The starting design was a 68-residue helical minibinder, placed against a 4'-phosphopantetheinyl transferase domain-containing protein from Actinomycetes. No binding experiments stand behind this account: the structures were computed and every outcome is a prediction.

Target sequence: MTGTPDTVRLWLVPDQQSGPALASLFAVLDPGERLRAEAYRSADDRRRFVVAHGALRCIVARRLGATPEEIRWRHGPHGKPELTGRHTGAEVNLSHSDTVAMVAVSASRRVGVDVQRVLTRLDAIAMAERYFPPEEAGFVRAAADPDSRADRFARLWARKEALVKAYGGRLTQGLRIPLLDGSTGTGEHPDDAWSRDYRVTDVPAPPGYRAAVALSGTEAFRVTLRRWTWPDPSTPR

Starting binder: MEKVKNKDLKKDAIRFLKRFGVDESELEKLLNKYFPDVGEDFTRSELIMLFIAVFMEILDKFDNYYRF

Predicted complex (target, then binder):
Amino acid sequence: MTGTPDTVRLWLVPDQQSGPALASLFAVLDPGERLRAEAYRSADDRRRFVVAHGALRCIVARRLGATPEEIRWRHGPHGKPELTGRHTGAEVNLSHSDTVAMVAVSASRRVGVDVQRVLTRLDAIAMAERYFPPEEAGFVRAAADPDSRADRFARLWARKEALVKAYGGRLTQGLRIPLLDGSTGTGEHPDDAWSRDYRVTDVPAPPGYRAAVALSGTEAFRVTLRRWTWPDPSTPR
Amino acid sequence: MEKVKNKDLKKDAIRFLKRFGVDESELEKLLNKYFPDVGEDFTRSELIMLFIAVFMEILDKFDNYYRF
């Protein structure tokens, strides 16, 4: 693992798409995914699912030299989609919050990504004191106003969620791992399966959001971030 | 940002969470603790965070049960 650092590739996926784009993204889903999409009672939730999962398929397919329909998933114990079948040369993760999603692709390292809406009406101090290590609760509490406290909470939350998702652990195991000052470490616990190496970094997110990405192992990595949209359906043919 | 009526969602949340041993009193306690300034209407993201907190409390109860 010496030489050029690994690259994790991120795409920011807005949930707003034209009607034709939404139809196209639905069409790349497999039958199981289509059934899941149709089971949502809210049109907004259905759109968010179709856009996020359709984008995931398109992104991964392009990276692997496949069509979106050729991509096959299996789901881990906690529902994380993992590549299976013929096209398995990547680690992937998906997160969505409110109106945005993020897709992460790593060539070889387990990956977790989280995008988190900053919740300005949340009692961030109460949440941090209940679920975060004392030093992090102090960091949240020390912010000057409620908006800044909510922002600090969202930053820490995104790091912990990204870490948990990289390894498929239980959320409560990740919440207690101190991530305030560390971008890398080992989440060791003597009696826990969470004895794993990691590296975590914050990544850019739209206003009102915080985001983070985590990779397995302690080795440095670079991050690329692009905006993803389906081809404009108004384009002349 | 989408707004959802508190009363309707509280009813659905209570029905769902009773299957996991969380009653209406516990849900109100967590609501008042984590979202004290929210009136009748929650944003979708706020409700998701509330459900996550409820789920974490359920998991914490299971962990404590198995340790005894």
């Amino acid at each position: 693992m010496t030489g050029t650092p690994d690259t994790v590739r991120l795409w920011l996926v807005p949930d707003q798409q034209s009607g034709p784009a939404l139809a196209s993204l639905f069409a790349v889903l497999d039958p199981g995914e289509r059934l899941r999409a149709e089971a949502y009672r809210s049109a907004d939730d259905r759109r968010r699912f179709v856009v996020a999962h359709g984008a995931l398929r398109c992104i991964v397919a392009r990276r692997l030299g496949a069509t979106p329909e050729e991509i096959r998933w299996r789901h881990g114990p906690h529902g994380k989609p993992e590549l299976t079948g013929r096209h398995t040369g990547a680690e992937v993760n998906l997160s969505h919050s409110d109106t945005v999603a993020m897709v992460a692709v790593s060539a070889s390292r387990r990956v977790g990504v989280d995008v988190q809406r900053v919740l300005t009406r949340l009692d961030a101090i109460a949440m941090a004191e209940r679920y975060f290590p004392p030093e992090e609760a102090g960091f949240v509490r020390a912010a000057a106003d409620p908006d800044s406290r909510a922002d600090r909470f969202a930053r820490l939350w995104a790091r912990k969620e990204a870490l948990v998702k990289a390894y498929g652990g239980r959320l409560t195991q990740g919440l207690r791992i101190p991530l305030l000052d560390g971008s890398t470490g080992t989440g060791e616990h003597p009696d826990d399966a969470w004895s794993r190496d990691y590296r975590v970094t914050d990544v850019p997110a739209p206003p009102g959001y915080r985001a983070a990405v985590a990779l397995s192992g302690t080795e440095a990595f670079r991050v690329t971030l692009r905006r993803w949209t389906w081809p404009d359906p108004s384009t002349p043919r | 940002m989408e707004k959802v009526k508190n009363k309707d969602l509280k009813k659905d949340a209570i029905r769902f969470l009773k299957r996991f041993g969380v009653d209406e009193s516990e849900l109100e306690k967590l609501l008042n603790k984590y979202f004290p300034d929210v009136g009748e209407d929650f944003t979708r993201s706020e409700l998701i965070m509330l459900f996550i907190a409820v789920f974490m409390e359920i998991l914490d109860k299971f962990d404590n049960y198995y340790r005894f």

The binder lay against the target mainly through helix 3. Its M49, I52, A53 and M56 covered a largely hydrophobic surface made of the target's L119, M127, Y131, W157 and L175. Around these, binder R44, E46, E57 and D60 formed salt bridges with target D45, R121 and R130. Binder Y34, in helix 2, and the loop after it followed the target from R121 to M127. A script chose the replacements, and each variant was built from the running best and compared with it.

Making F35L, F42A and E57A in the binder was expected to lower affinity sharply. In the loop, F35 had rested against target R121 and L122, while F42 only grazed R121. E57 had paired with target R130 and hydrogen-bonded to Y131, and alanine can do neither. The variant could not be placed reliably, so the damage could not be divided among the replacements.

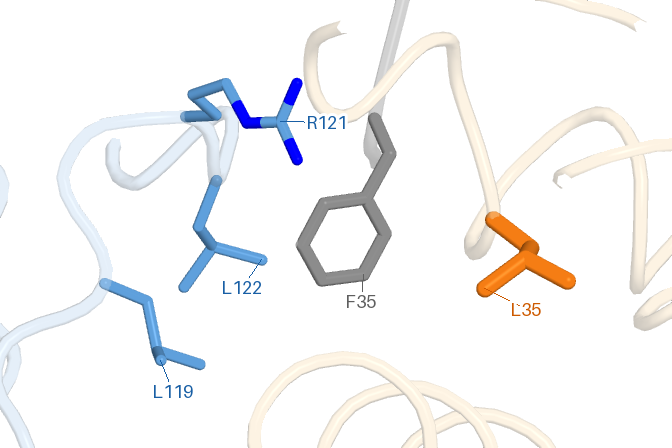
F35L, with the variant laid onto the earlier pose, showing the old side chain in gray, the new one in orange and target L119, R121 and L122 in blue. The close-ups each come from a single predicted structure, whose polar contacts are dashed; the description keeps to bonds found in a majority of the models.

In the modelling, M1E, Y34F and R67N together were predicted to strengthen binding. F34 kept tyrosine's backbone hydrogen bond to target D123 and its contacts with A126 and M127, and also reached R130 and Y131. Without the hydroxyl, the ring may have settled more easily into this partly nonpolar patch. E1 gained a salt bridge to target R117, though it sat near the like-charged D98, and position 67 had no lasting contact either way. Both F34 and E1 could have contributed, and all three replacements entered the running best.

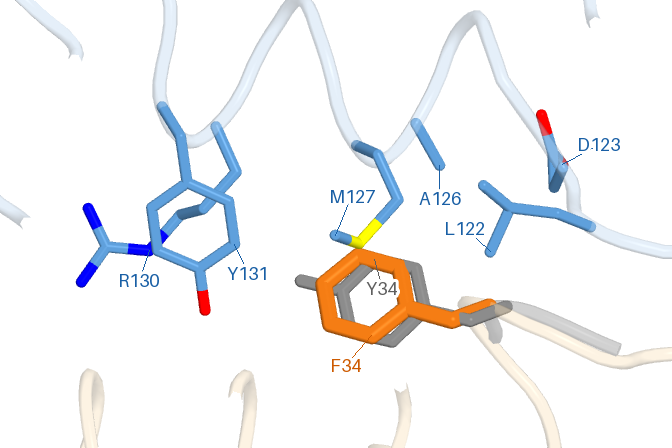
Y34F beside target L122, D123, A126, M127, R130 and Y131.

Carrying E1K, E46S and M56Y, the binder was predicted to attach far less firmly, and its placement became uncertain. Lysine reversed the charge that had paired with target R117, and serine removed the one that had paired with R121. M56 had fitted among target Y131, W157, T172 and L175, where a rigid ring with a polar tip may have been hard to accommodate.

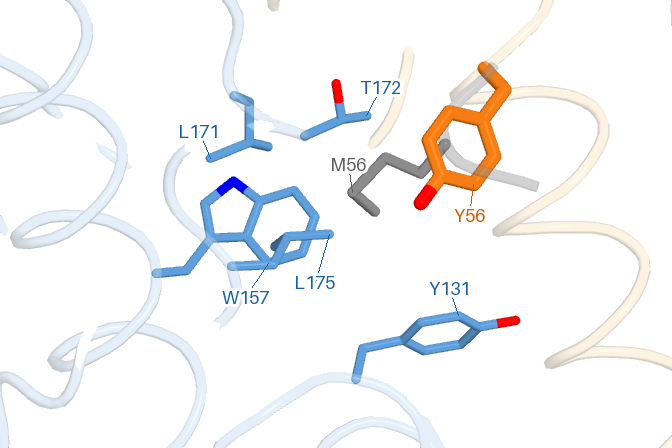
M56Y among target Y131, W157, L171, T172 and L175.

The combination of E1M, F34Y and E57D was expected to weaken the complex greatly. Restoring methionine gave up the salt bridge to target R117, and restoring tyrosine gave up the ring's contacts with R130 and Y131. The shorter D57 still bonded to both of those residues. Elsewhere, binder A53 gained contact with target M127, but E46 no longer lay against R121, nor M56 against W157. Several small losses probably added up.

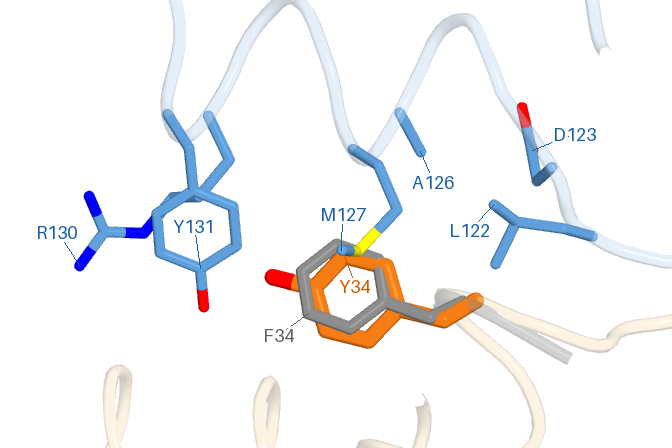
F34Y beside target D123, A126, M127, R130 and Y131.

For F34L, E46Y and D60P, predicted affinity went well down. No dependable binding position emerged, so only the old contacts offered clues. Leucine provided less surface than F34 had spread from target A126 to Y131, and the other replacements removed the acids paired with target R121 and R130. Proline also lacks the backbone NH that a helix needs, so it may have distorted helix 3.

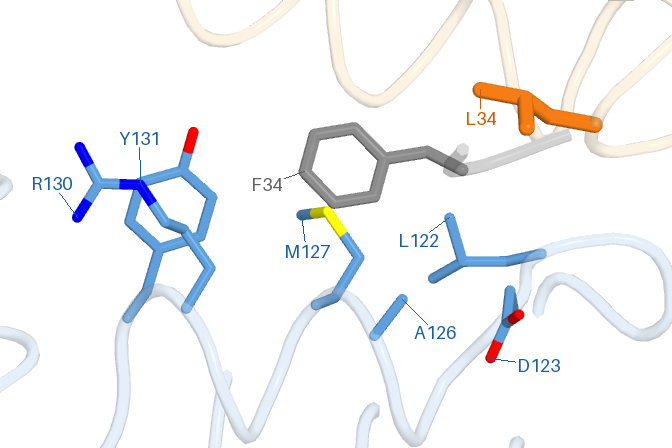
F34L, laid onto the earlier pose, near target A126, M127, R130 and Y131.

Introducing E57D and F68Y was expected to lower affinity. D57 retained the bonds to target R130 and Y131, and position 68 made no lasting contact with either ring. Binder K5 picked up target S42 and D44, and A53 met M127, but E46 again stopped lying against R121. Reaching the same partners with a shorter acid may have nudged the helix, although the contacts did not clearly explain the decline.

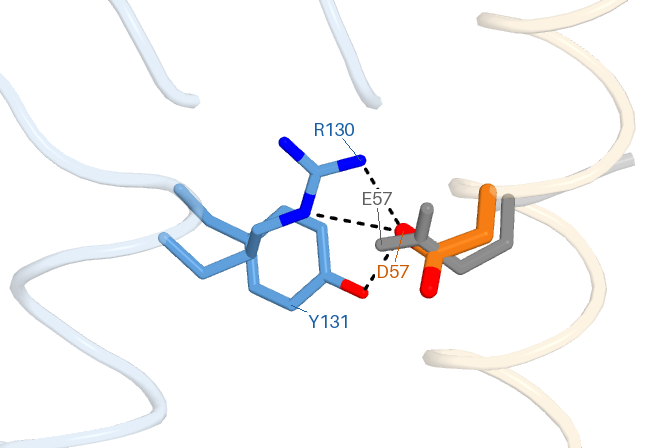
E57D with target R130 and Y131.

Together, E2Q, F34Y and E46S were predicted to weaken binding severely, leaving no trustworthy model of the complex. Neutralizing E2 should, if anything, have eased repulsion from target D44. The likelier costs were the returning hydroxyl at 34, which had previously gone with a smaller contact patch, and the loss of E46's salt bridge to target R121.

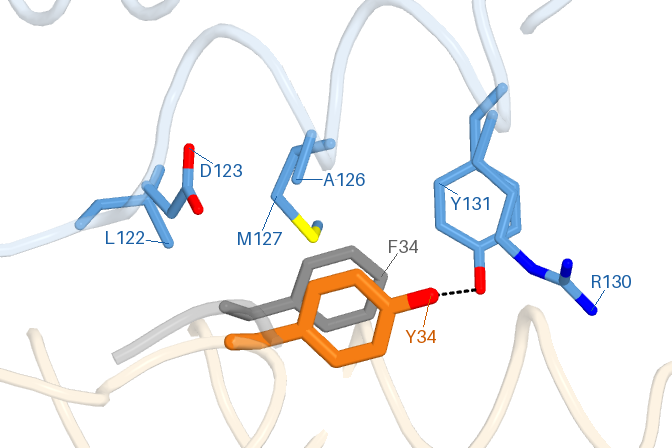
F34Y near target D123, A126, M127, R130 and Y131.

With E57W and D60N, the binder was predicted to hold on much less firmly, and it found no convincing position. Both acids had paired with target R130 from neighboring turns of helix 3. Asparagine kept aspartate's size without its charge, while tryptophan put a bulky ring where a carboxylate had also bonded to target Y131. Leaving R130 without either partner was a plausible cause.

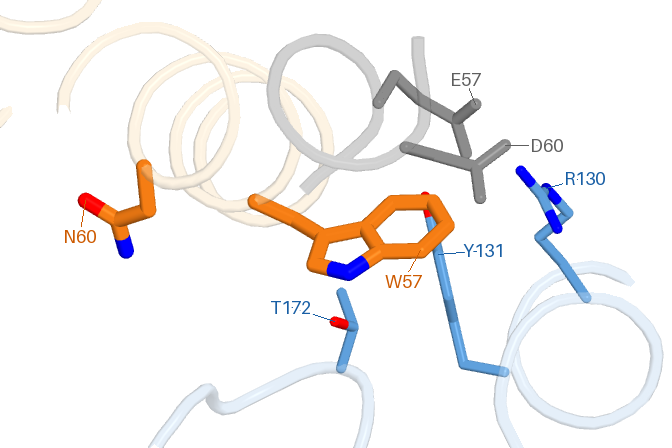
E57W and D60N, laid onto the earlier pose, with target R130, Y131 and T172.

The set D8Y, M56L and F68Y was expected to strengthen the complex. Y8 only brushed target D45, and Y68 formed no lasting contact. L56 stayed against target Y131 and L175 but gave up methionine's contacts with W157 and T172, so broader contact did not explain the gain. Leucine favors helices and has less flexibility to lose on binding, which may have helped, but it was not tested alone. This variant became the running best.

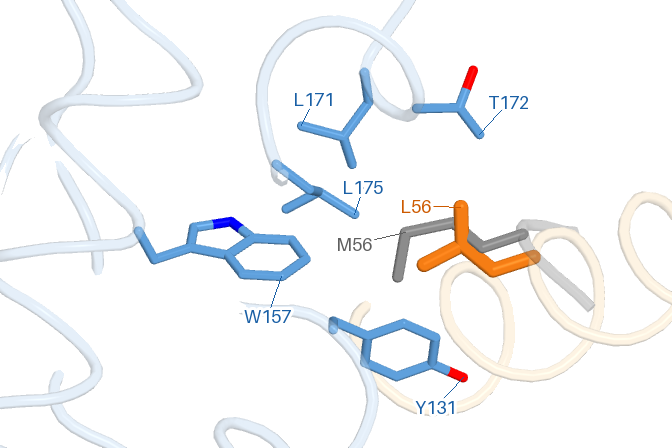
M56L among target Y131, W157, L171, T172 and L175.

With E46Q, A53V and E57M, the affinity forecast fell steeply, and the binder could not be positioned with confidence. Glutamine and methionine roughly preserved side-chain length but removed the charges facing target R121 and R130, suggesting that shape alone was insufficient. A53 had just grazed target Y131, and a branched valine may have crowded that spot or strained the helix.

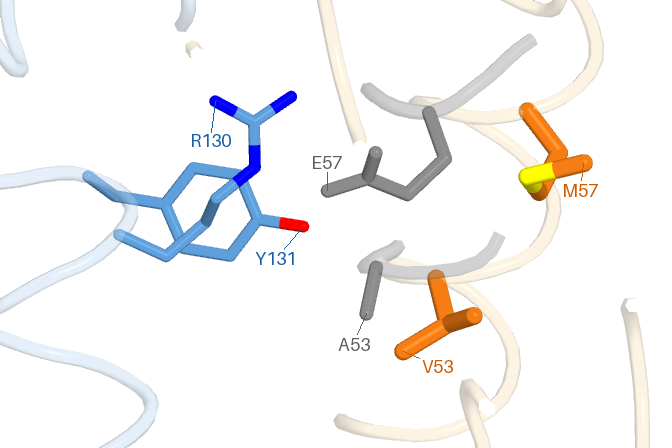
E57M and A53V, laid onto the earlier pose, beside target R130 and Y131.

Putting D41R and Y65S into the binder was expected to raise affinity. Loop residue 41 hydrogen-bonded to target R121 through its backbone, so the bond survived the charge reversal. Neither residue at 65, in helix 3, made lasting contact with the target. The improvement had no evident source at the interface, and both replacements were carried into the running best.

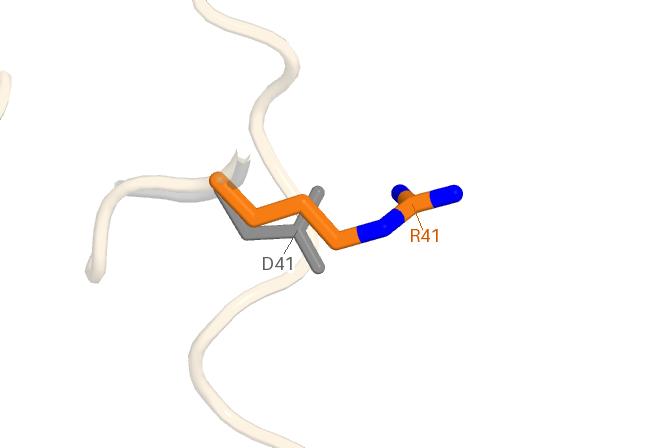
D41R, with no target residue close enough to be drawn.

V38A with E57D was predicted to weaken binding. In the loop, V38 had rested against target R121, which the smaller alanine scarcely reached. D57 kept its polar bonds but lost the close contact that glutamate's longer chain had made with target Y131. Binder F35, M49 and A53 gained contacts with target R121, F153 and Y131 respectively, apparently without making up the difference.

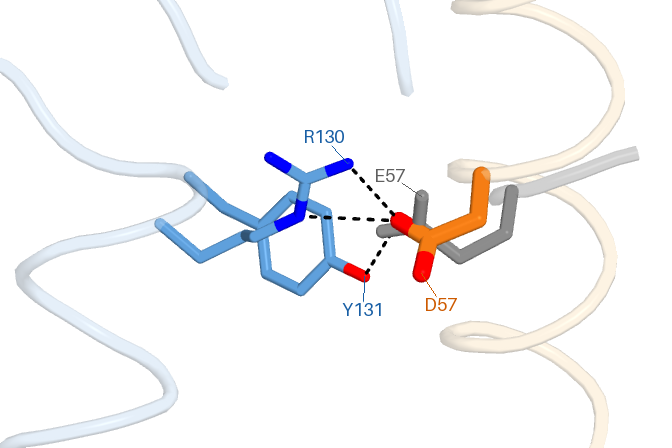
E57D next to target R130 and Y131.

Bearing K3L, E57D and D63S, the binder was predicted to attach far more loosely. Positions 3 and 63 had no lasting target contacts before or after. D57 still paired with target R130 but lost both the hydrogen bond and the close fit to Y131, and binder S45 lost its hydrogen bond to target D98. Every variant containing D57 had fared worse, which implicated its shorter reach, although it always came with other replacements.

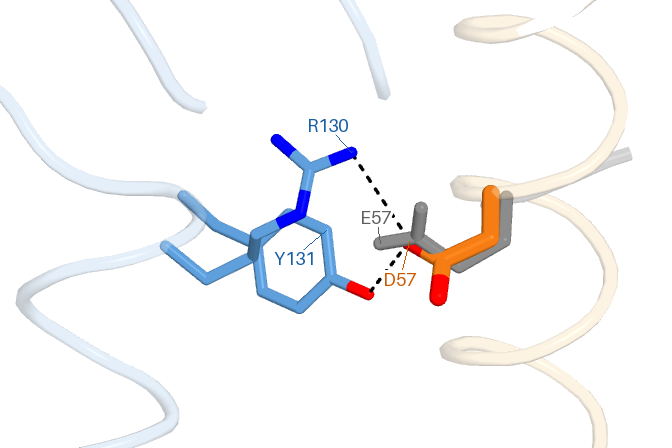
E57D alongside target R130 and Y131.

A13R, L27I and L31V were expected to leave the complex weaker. None of these positions, in helices 1 and 2, made lasting contact with the target, yet the bond from binder S45 to target D98 disappeared. The effect was presumably indirect, perhaps because beta-branched residues in place of the leucines altered how the binder's helices fitted together.

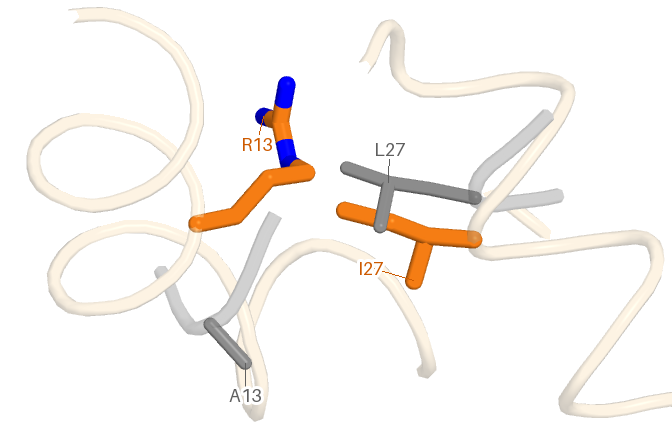
A13R and L27I, with the old binder laid onto the new pose and no target residue near enough to draw.

For A13R, D60P and K61E, predicted affinity dropped a long way. R13 and E61 made no lasting target contacts, while P60 gave up the salt bridge to target R130. The binder shifted, losing the hydrogen bonds from S45 to target D98 and from the backbone of A53 to target Y131. A missing charge and a disturbed helix could both have contributed.

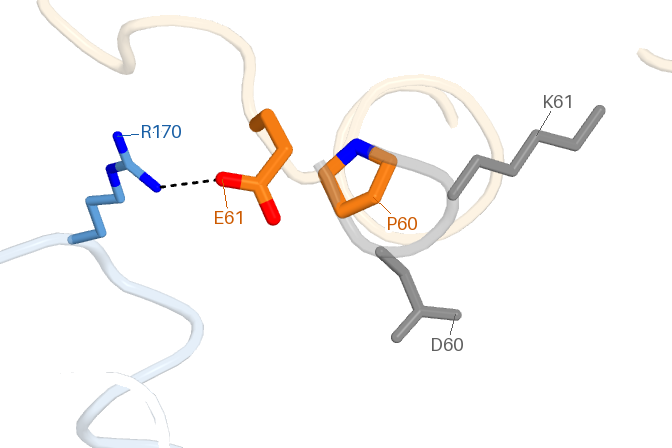
D60P and K61E near target R170, with the old binder laid onto the new pose.

The best design overall carried M1E, D8Y, Y34F, D41R, M56L, Y65S, R67N and F68Y. It was predicted to bind far better than the starting design, and its interface was modelled with confidence.

Final binder: EEKVKNKYLKKDAIRFLKRFGVDESELEKLLNKFFPDVGERFTRSELIMLFIAVFLEILDKFDNSYNY

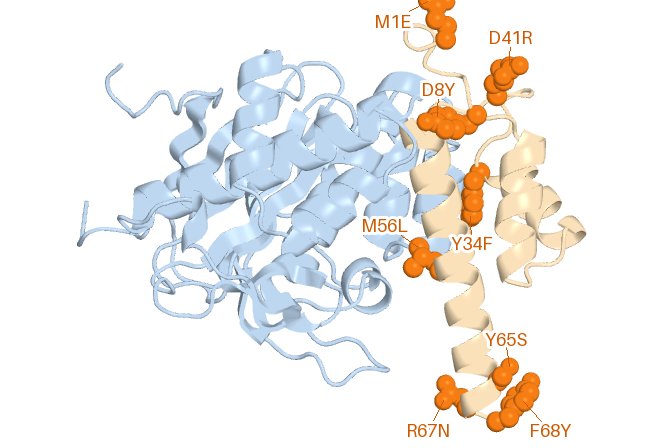
The final complex, with the target in pale blue, the binder in pale orange and the side chains that differ from the start as orange spheres.

For this target, the predictions favored a hydrophobic face on helix 3 bordered by acids. Binder M49, I52, L56 and L59 covered target L119, L122, M127, Y131, W157, T172 and L175, with a small alanine at 53 beside Y131. The favored acids were glutamate at 46 for target R121, glutamate at 57 for R130 and Y131, and aspartate at 60 for R130. Phenylalanine was preferred at 34, with F35 and V38 against target L122 and R121. Binder R44 and S45, never varied, added polar links to target D45 and D98.

Although no replacement was tested alone, the predictions argued against neutralizing those acids, shortening E57 or putting proline in helix 3. They also disfavored variants with tyrosine at 56, tyrosine or leucine at 34, smaller side chains at 35 or 38, or beta-branched replacements for the leucines at 27 and 31.